A minibinder against the C2 domain of phosphatidylinositol 3-kinase 3

The target was the C2 PI3K-type domain of phosphatidylinositol 3-kinase 3 from Dictyostelium discoideum. Its binding site spanned a short helix, several strands and the neighbouring loops.

Target sequence: VTENLQVRLLHAHEIFASKASEIIGTDSPSIQLFIEAAVYFGGELLATQSSKLVSFQDTVVWNEWVNIPLAVSNIPNGARMCLGLNARYRGDIFNIGWVGHRLFDSKGILNTFAPFSLLLWPGKINPIGTCVDNLESKDQAIIIAFEFK

The starting minibinder had 70 residues: PSKKKEKEIEENLDQLLRKFFGYVEEVYEINYKRYEEGKPIITRKEMNEEFKKMAKDFKEKVKKVKERPD

A model of the two together, with the target as the first chain:
Amino acid sequence: VTENLQVRLLHAHEIFASKASEIIGTDSPSIQLFIEAAVYFGGELLATQSSKLVSFQDTVVWNEWVNIPLAVSNIPNGARMCLGLNARYRGDIFNIGWVGHRLFDSKGILNTFAPFSLLLWPGKINPIGTCVDNLESKDQAIIIAFEFK
Amino acid sequence: PSKKKEKEIEENLDQLLRKFFGYVEEVYEINYKRYEEGKPIITRKEMNEEFKKMAKDFKEKVKKVKERPD
């Protein structure tokens, strides 16, 4: 089947470390969060689609299937899904963090077996760079959970 | 609490939010350069400490506004 790539964005946890939400407050409706779901092959962007906007919280739930305008059959082996977590505040966009994961396993099969939960790198999607983060506690880590169809 | 104090607190919150978001964008630029140079990157632990400092500064500013006589 040559249908488009579908990614389900589940949730993100502890988006600001150290309970910064206690200071900012969950009642700040002017802050909205969204995920940019982008397919990269090396440094080349092949397709992208953004999630819906959801109000700021330390744990944010999308439960949203996002249709990437790219047929699965047209995606090269070695392509990665890059998910960028962003905040929109008073018309400005801020890049919070990102994750990247290969779309296909070593046998060329799309990774549809189970949801992934990945720790975010800080900042903007960087499909070429590799950042090593040595986290001391997982309860302070930002995690994006997602799956493919 | 007066309307002037409430507006002042709101302005401090706006500054804090922009500082948080601006810092994340700054880390992206710094880490990209550090990675290219083979230098240690700013870690999430280091970012968390900076966020804590910003939050503490904000709380102190709000406390001073609330304690000031009208």
């Amino acid at each position: 089947v040559t249908e488009n790539l579908q990614v389900r964005l589940l949730h993100a946890h502890e988006i600001f470390a150290s309970k910064a939400s206690e200071i900012i407050g969950t009642d700040s409706p002017s802050i909205q969060l969204f995920i940019e779901a982008a397919v990269y092959f090396g440094g080349e962007l092949l397709a992208t689609q953004s999630s819906k906007l959801v109000s700021f919280q330390d744990t944010v739930v999308w439960n949203e299937w996002v249709n990437i305008p790219l047929a699965v059959s047209n995606i090269p082996n070695g392509a990665r899904m890059c998910l960028g977590l962003n905040a929109r505040y008073r018309g400005d966009i801020f890049n919070i963090g990102w994750v990247g994961h290969r779309l296909f396993d070593s046998k060329g099969i799309l990774n549809t077996f189970a949801p992934f939960s990945l720790l975010l790198w800080p900042g903007k999607i960087n499909p070429i760079g590799t950042c090593v983060d040595n986290l001391e506690s997982k309860d302070q880590a930002i995690i994006i959970a997602f799956e493919f169809k | 609490p007066s309307k002037k104090k409430e507006k002042e607190i709101e302005e401090n919150l706006d500054q804090l939010l922009r500082k948080f978001f601006g810092y994340v964008e700054e880390v992206y630029e710094i880490n990209y350069k550090r990675y290219e140079e083979g230098k240690p990157i700013i870690t999430r632990k280091e970012m968390n400490e900076e966020f804590k400092k910003m939050a503490k500064d904000f709380k102190e500013k709000v406390k001073k506004v609330k304690e000031r006589p009208d």

All structures and binding effects described here came from computational prediction, and none was measured at the bench. Each round made substitutions in the incumbent, the best binder so far. Three-letter residue names refer to the target unless marked as the binder's.

Round 1 changed phenylalanine 21 to tyrosine in the first helix, and asparagine 48 to phenylalanine and alanine 55 to tryptophan in the second. The starting design had no reliable placement from which to read contacts. Predicted binding stayed just as poor, and the variant could not be placed with confidence either.

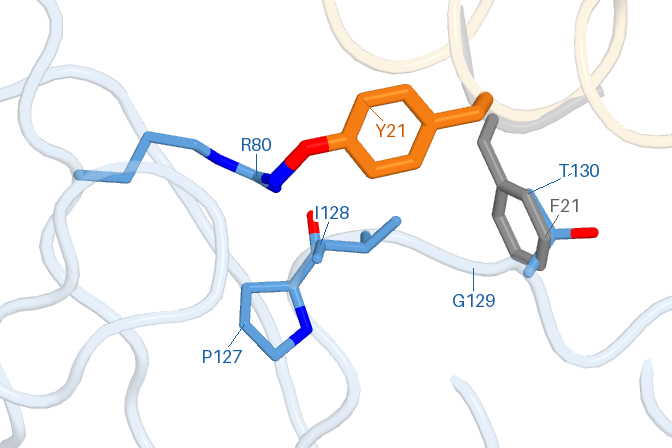
Phenylalanine 21 to tyrosine near Pro127 and Ile128, with the old binder overlaid on the new pose (old side chain gray, new orange, target residues blue). Dashes in these pictures mark polar contacts in a single prediction; the text counts only contacts that most of the models share.

Round 2 changed phenylalanines 20 and 21 to tryptophan and, in the loop, isoleucine 41 to valine, again with no trustworthy contacts beforehand. Predicted binding remained equally poor. The larger rings came with no clearer pose, and the start remained the incumbent.

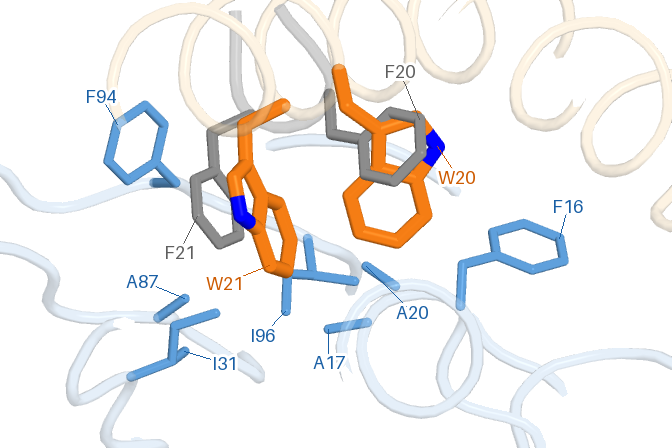
Phenylalanines 20 and 21 to tryptophan, with Phe16, Ile31 and Phe94.

Round 3 changed tyrosine 28 to glycine, lysine 52 to asparagine and phenylalanine 58 to tyrosine in the same unplaced design. The trio was predicted to strengthen binding greatly and was carried forward. Binder Gly28 grazed Pro122 and Gly123, binder Asn52 brushed Ala17, Lys19 and Ala20, and binder Tyr58 rested against Ile23. Removing the ring at 28 may have let the first helix approach the target, though no substitution was tested alone.

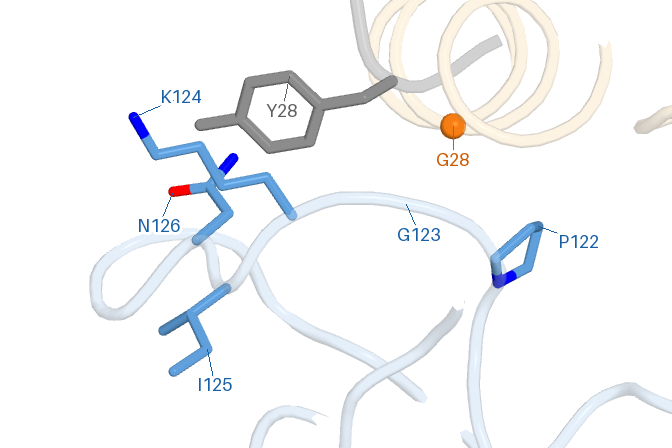
Tyrosine 28 to glycine, with Pro122 and Gly123.

Round 4 changed leucine 16 to phenylalanine, where the first helix lay against Ile23. Predicted binding hardly moved, so leucine stayed. The ring reached Ile24 as well, but contacts were lost elsewhere, perhaps offsetting the extra hydrophobic surface.

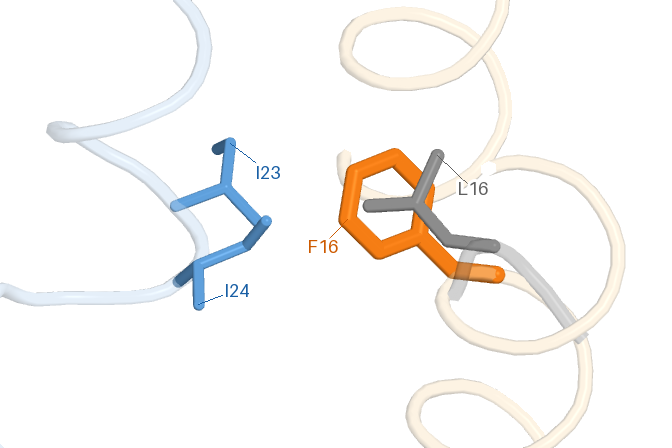
Leucine 16 to phenylalanine, with Ile23 and Ile24.

Round 5 changed tyrosine 32 to phenylalanine, asparagine 48 to glutamate and phenylalanine 51 to leucine. The old residues touched Asn126, Ala17 and Phe16, respectively. With binding predicted to be similar, the incumbent stood. All three kept their partners, while binder Phe32 added Thr130 and binder Glu48 hydrogen-bonded to the Ala17 backbone, suggesting fairly tolerant positions.

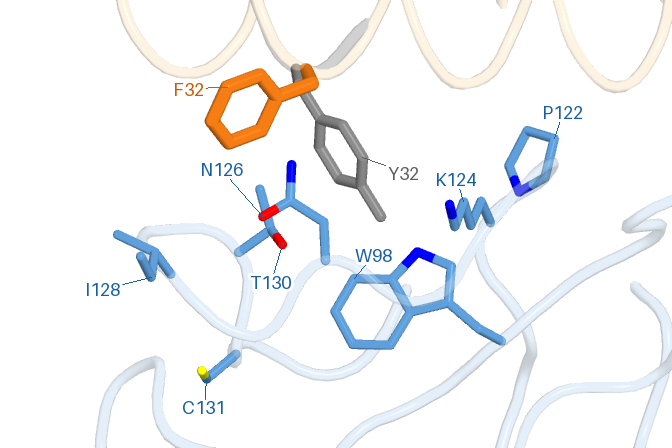
Tyrosine 32 to phenylalanine, with Asn126 and Thr130.

Round 6 changed phenylalanine 21 to methionine, tyrosine 35 to isoleucine and asparagine 52 to glutamate. The phenylalanine sat in a hydrophobic patch of Phe16, Ile31, Ala87, Tyr89, Phe94 and Ile96; the tyrosine met Thr130 and Val132, and the asparagine skimmed the Lys19 region. Predicted binding was about level, and nothing was kept. Methionine held Tyr89, Phe94 and Ile96, while glutamate only brushed Lys19. New contacts from binder Ile35 and Tyr32 to Trp121 may have compensated for the thinner coverage of the patch.

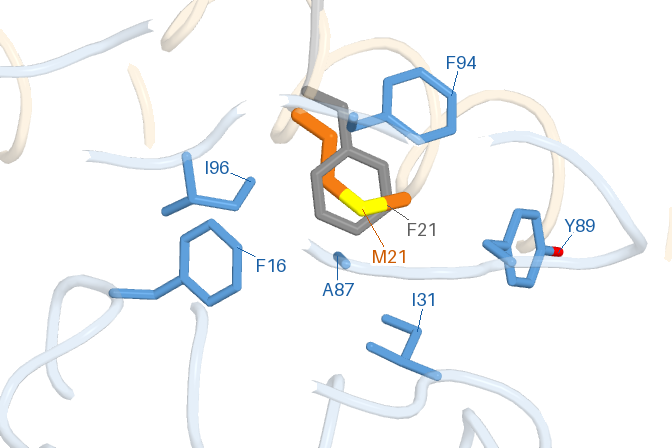
Phenylalanine 21 to methionine, with Tyr89, Phe94 and Ile96.

Round 7 changed glutamate 10 to alanine, tyrosine 32 to serine and arginine 44 to valine. The glutamate grazed Arg90 and the tyrosine touched Asn126. The arginine lay along Gln140, Ala141 and Ile142 and hydrogen-bonded to the backbones of Glu14, Ile15 and Gln140. This set was predicted to weaken binding greatly and was dropped. Alanine made no lasting contact, serine hydrogen-bonded to Asn126, and valine reached only Pro122. Losing the arginine was the likeliest cause, since a valine side chain cannot donate hydrogen bonds, but the other substitutions may have contributed.

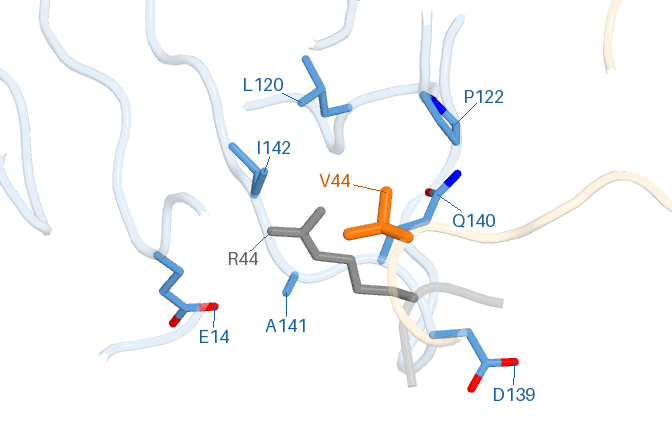
Arginine 44 to valine, with Glu14, Pro122 and Gln140.

Round 8 changed only phenylalanine 21 to leucine, within the hydrophobic patch. Binding was predicted to stay much the same, and phenylalanine remained. Leucine retained Phe16, Tyr89 and Phe94, so a smaller nonpolar side chain apparently sufficed.

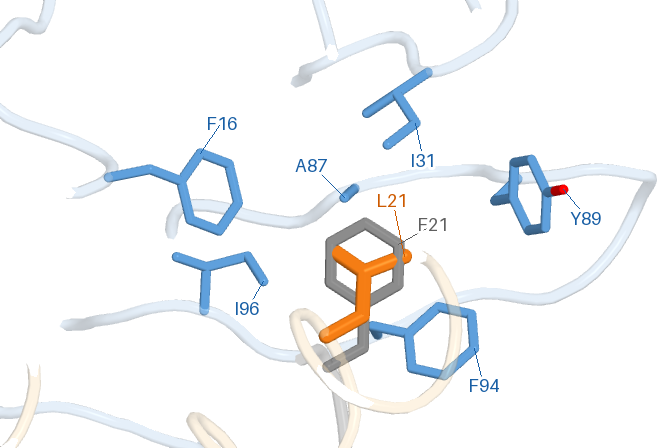
Phenylalanine 21 to leucine, with Phe16, Tyr89 and Phe94.

Round 9 changed phenylalanine 20 to leucine, tyrosine 32 to alanine and lysine 56 to aspartate. The phenylalanine touched Ala20 and Ile24, the tyrosine touched Asn126, and the lysine had no consistent partner. Predicted to strengthen binding, this variant became the incumbent. Leucine settled against Phe16 and Ala20, alanine skimmed Asn126 and Thr130, and aspartate formed a salt bridge with Lys19. The charge reversal was a plausible source of the gain, although it was not isolated.

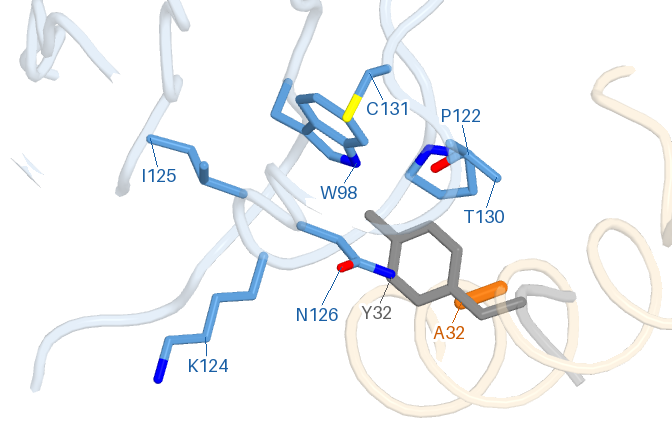
Tyrosine 32 to alanine, with Asn126 and Thr130.

Round 10 changed isoleucine 41 to valine, asparagine 52 to glutamate and lysine 59 to leucine, at positions touching Trp121, Lys19 and Ile23, respectively. Predicted binding was essentially unchanged, as was the incumbent. The shorter valine scarcely reached Trp121, glutamate added Ala17 and a hydrogen bond to the Lys19 backbone, and leucine kept Ile23. Small gains and losses may have cancelled.

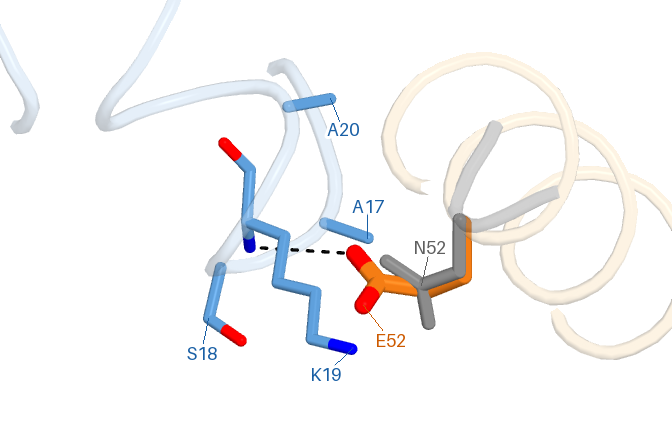
Asparagine 52 to glutamate, with Ala17 and Lys19.

Round 11 changed leucine 17 to isoleucine, tyrosine 23 to phenylalanine and asparagine 52 to aspartate. The leucine nestled among Ile24, Ile31 and Tyr89, the tyrosine had no regular partner, and the asparagine touched Lys19. No real shift in binding was predicted, and the set was left behind. Isoleucine kept those partners and added Asp27, phenylalanine stayed unengaged, and aspartate remained on Lys19, as might be expected from similarly sized replacements.

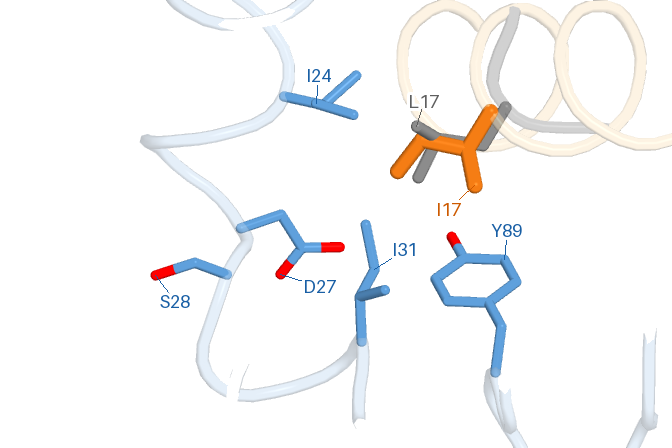
Leucine 17 to isoleucine, with Ile24, Ile31 and Tyr89.

Round 12 changed glutamate 25 to tyrosine, asparagine 31 to methionine and asparagine 52 to glutamate. Binder Glu25 lay against Phe94 and Asn95, hydrogen-bonding to the latter's backbone; binder Asn31 grazed Pro122, and binder Asn52 touched Lys19. The combination was predicted to weaken binding sharply and was discarded. No dependable pose remained. A bulky ring at 25 might have disrupted the backbone contact, but the three effects could not be separated.

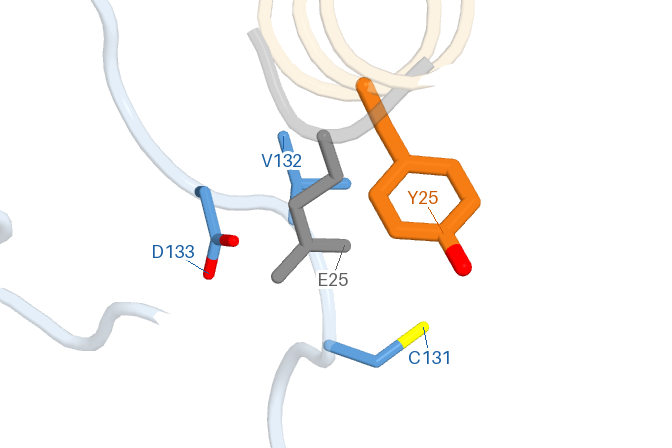
Glutamate 25 to tyrosine near Cys131, Val132 and Asp133, with the old binder overlaid on the new pose.

Round 13 changed phenylalanine 51 to isoleucine, where the second helix met Phe16 and Ala17. This was predicted to strengthen binding slightly and was kept. Isoleucine touched only Ala17, while binder Arg44 and Asn52 gained hydrogen bonds to the backbones of Leu120 and Lys19, respectively. The smaller side chain perhaps let the helix settle better, though binder Glu10 lost a salt bridge to Arg90.

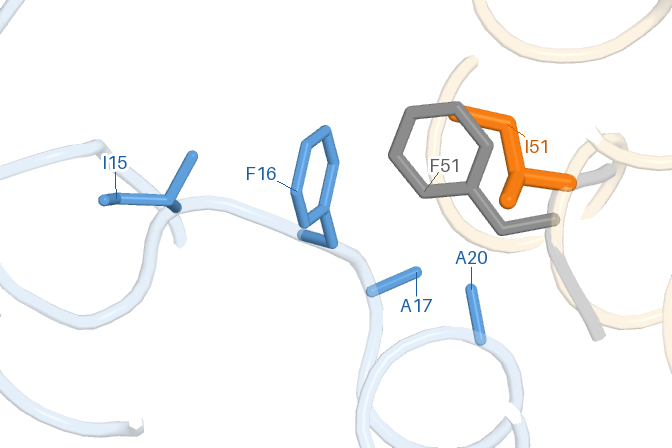
Phenylalanine 51 to isoleucine, with Phe16 and Ala17.

Round 14 changed asparagine 52 to glutamate alone, replacing a residue that touched Lys19 and hydrogen-bonded to its backbone. The substitution was predicted to weaken binding, so asparagine stayed. Glutamate touched Ala17 and Lys19 and hydrogen-bonded to the backbones of Ser18, Lys19 and Ala20, which did not explain the decline. In rounds 6 and 10, other sequence differences may have masked a cost.

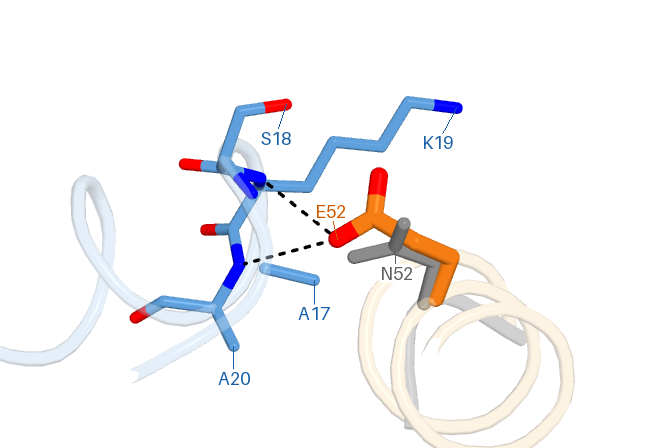
Asparagine 52 to glutamate, with Ser18, Lys19 and Ala20.

Round 15 changed valine 24 to tyrosine, glutamate 25 to glutamine and alanine 32 to tyrosine. The valine touched Ile96, the glutamate held Phe94 and Asn95, and the alanine brushed Asn126. Predicted binding was comparable, leaving the incumbent in place. Binder Tyr24 met Phe16 and Ile96 and hydrogen-bonded to the Ile15 and Gly123 backbones, while binder Tyr32 met Asn126 and Gly129. Glutamine preserved the Asn95 backbone bond, suggesting that position 25 did not require a charge.

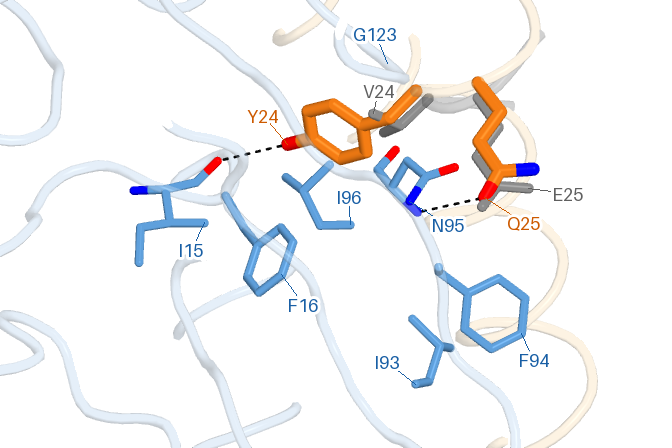
Valine 24 to tyrosine and glutamate 25 to glutamine, with Ile15, Asn95 and Ile96.

Round 16 changed leucine 16 to phenylalanine, asparagine 52 to aspartate and lysine 59 to leucine. Binder Leu16 and Lys59 both touched Ile23, the lysine also pairing with Glu22, and the asparagine bonded to the Lys19 backbone. Little difference in binding was predicted, and none was adopted. The Ile23 contacts survived, phenylalanine added Ala20, and aspartate still touched Lys19. The salt bridge and backbone bond disappeared, possibly balanced by a new hydrogen bond from binder Asn48 to Gln140.

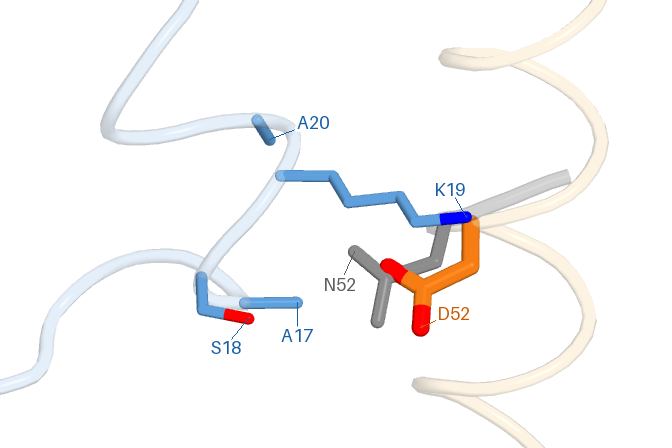
Asparagine 52 to aspartate, with Ala17 and Lys19.

The best design came from round 13 and was predicted to bind far more strongly than the start, with a confidently modelled interface. This binder carried Leu20, Gly28, Ala32, Ile51, Asn52, Asp56 and Tyr58.

Final sequence: PSKKKEKEIEENLDQLLRKLFGYVEEVGEINAKRYEEGKPIITRKEMNEEINKMADDYKEKVKKVKERPD

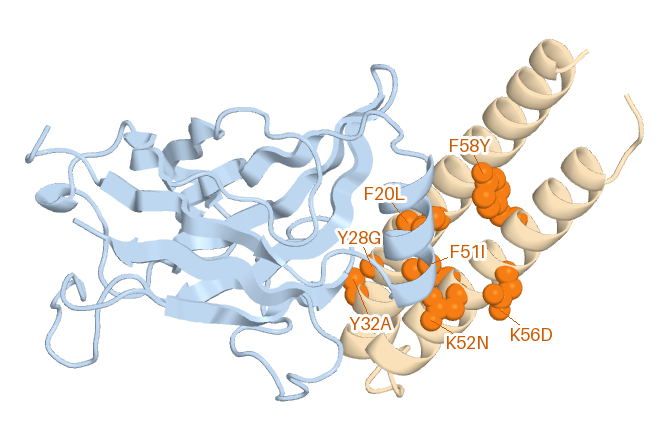
The final complex, with the target pale blue, the binder pale orange and side chains differing from the start as orange spheres.

Overall, the predictions favored nonpolar side chains at binder positions 16, 17, 20 and 21, covering the surface from Ile23 across Phe16 to Tyr89 and Phe94, with some freedom in size. They favored glutamate or glutamine at 25 for the Asn95 backbone. From grouped substitutions, they also pointed to glycine at 28 beside Pro122, arginine at 44 for backbone hydrogen bonds, aspartate at 56 opposite Lys19, and tyrosine at 58 against Ile23 and Asp27. Single substitutions slightly favored isoleucine over phenylalanine at 51, and plainly favored asparagine over glutamate at 52. Valine at 44 and tyrosine at 25 looked best avoided, although each appeared only alongside other changes, and extra contacts alone were a poor guide to stronger predicted binding.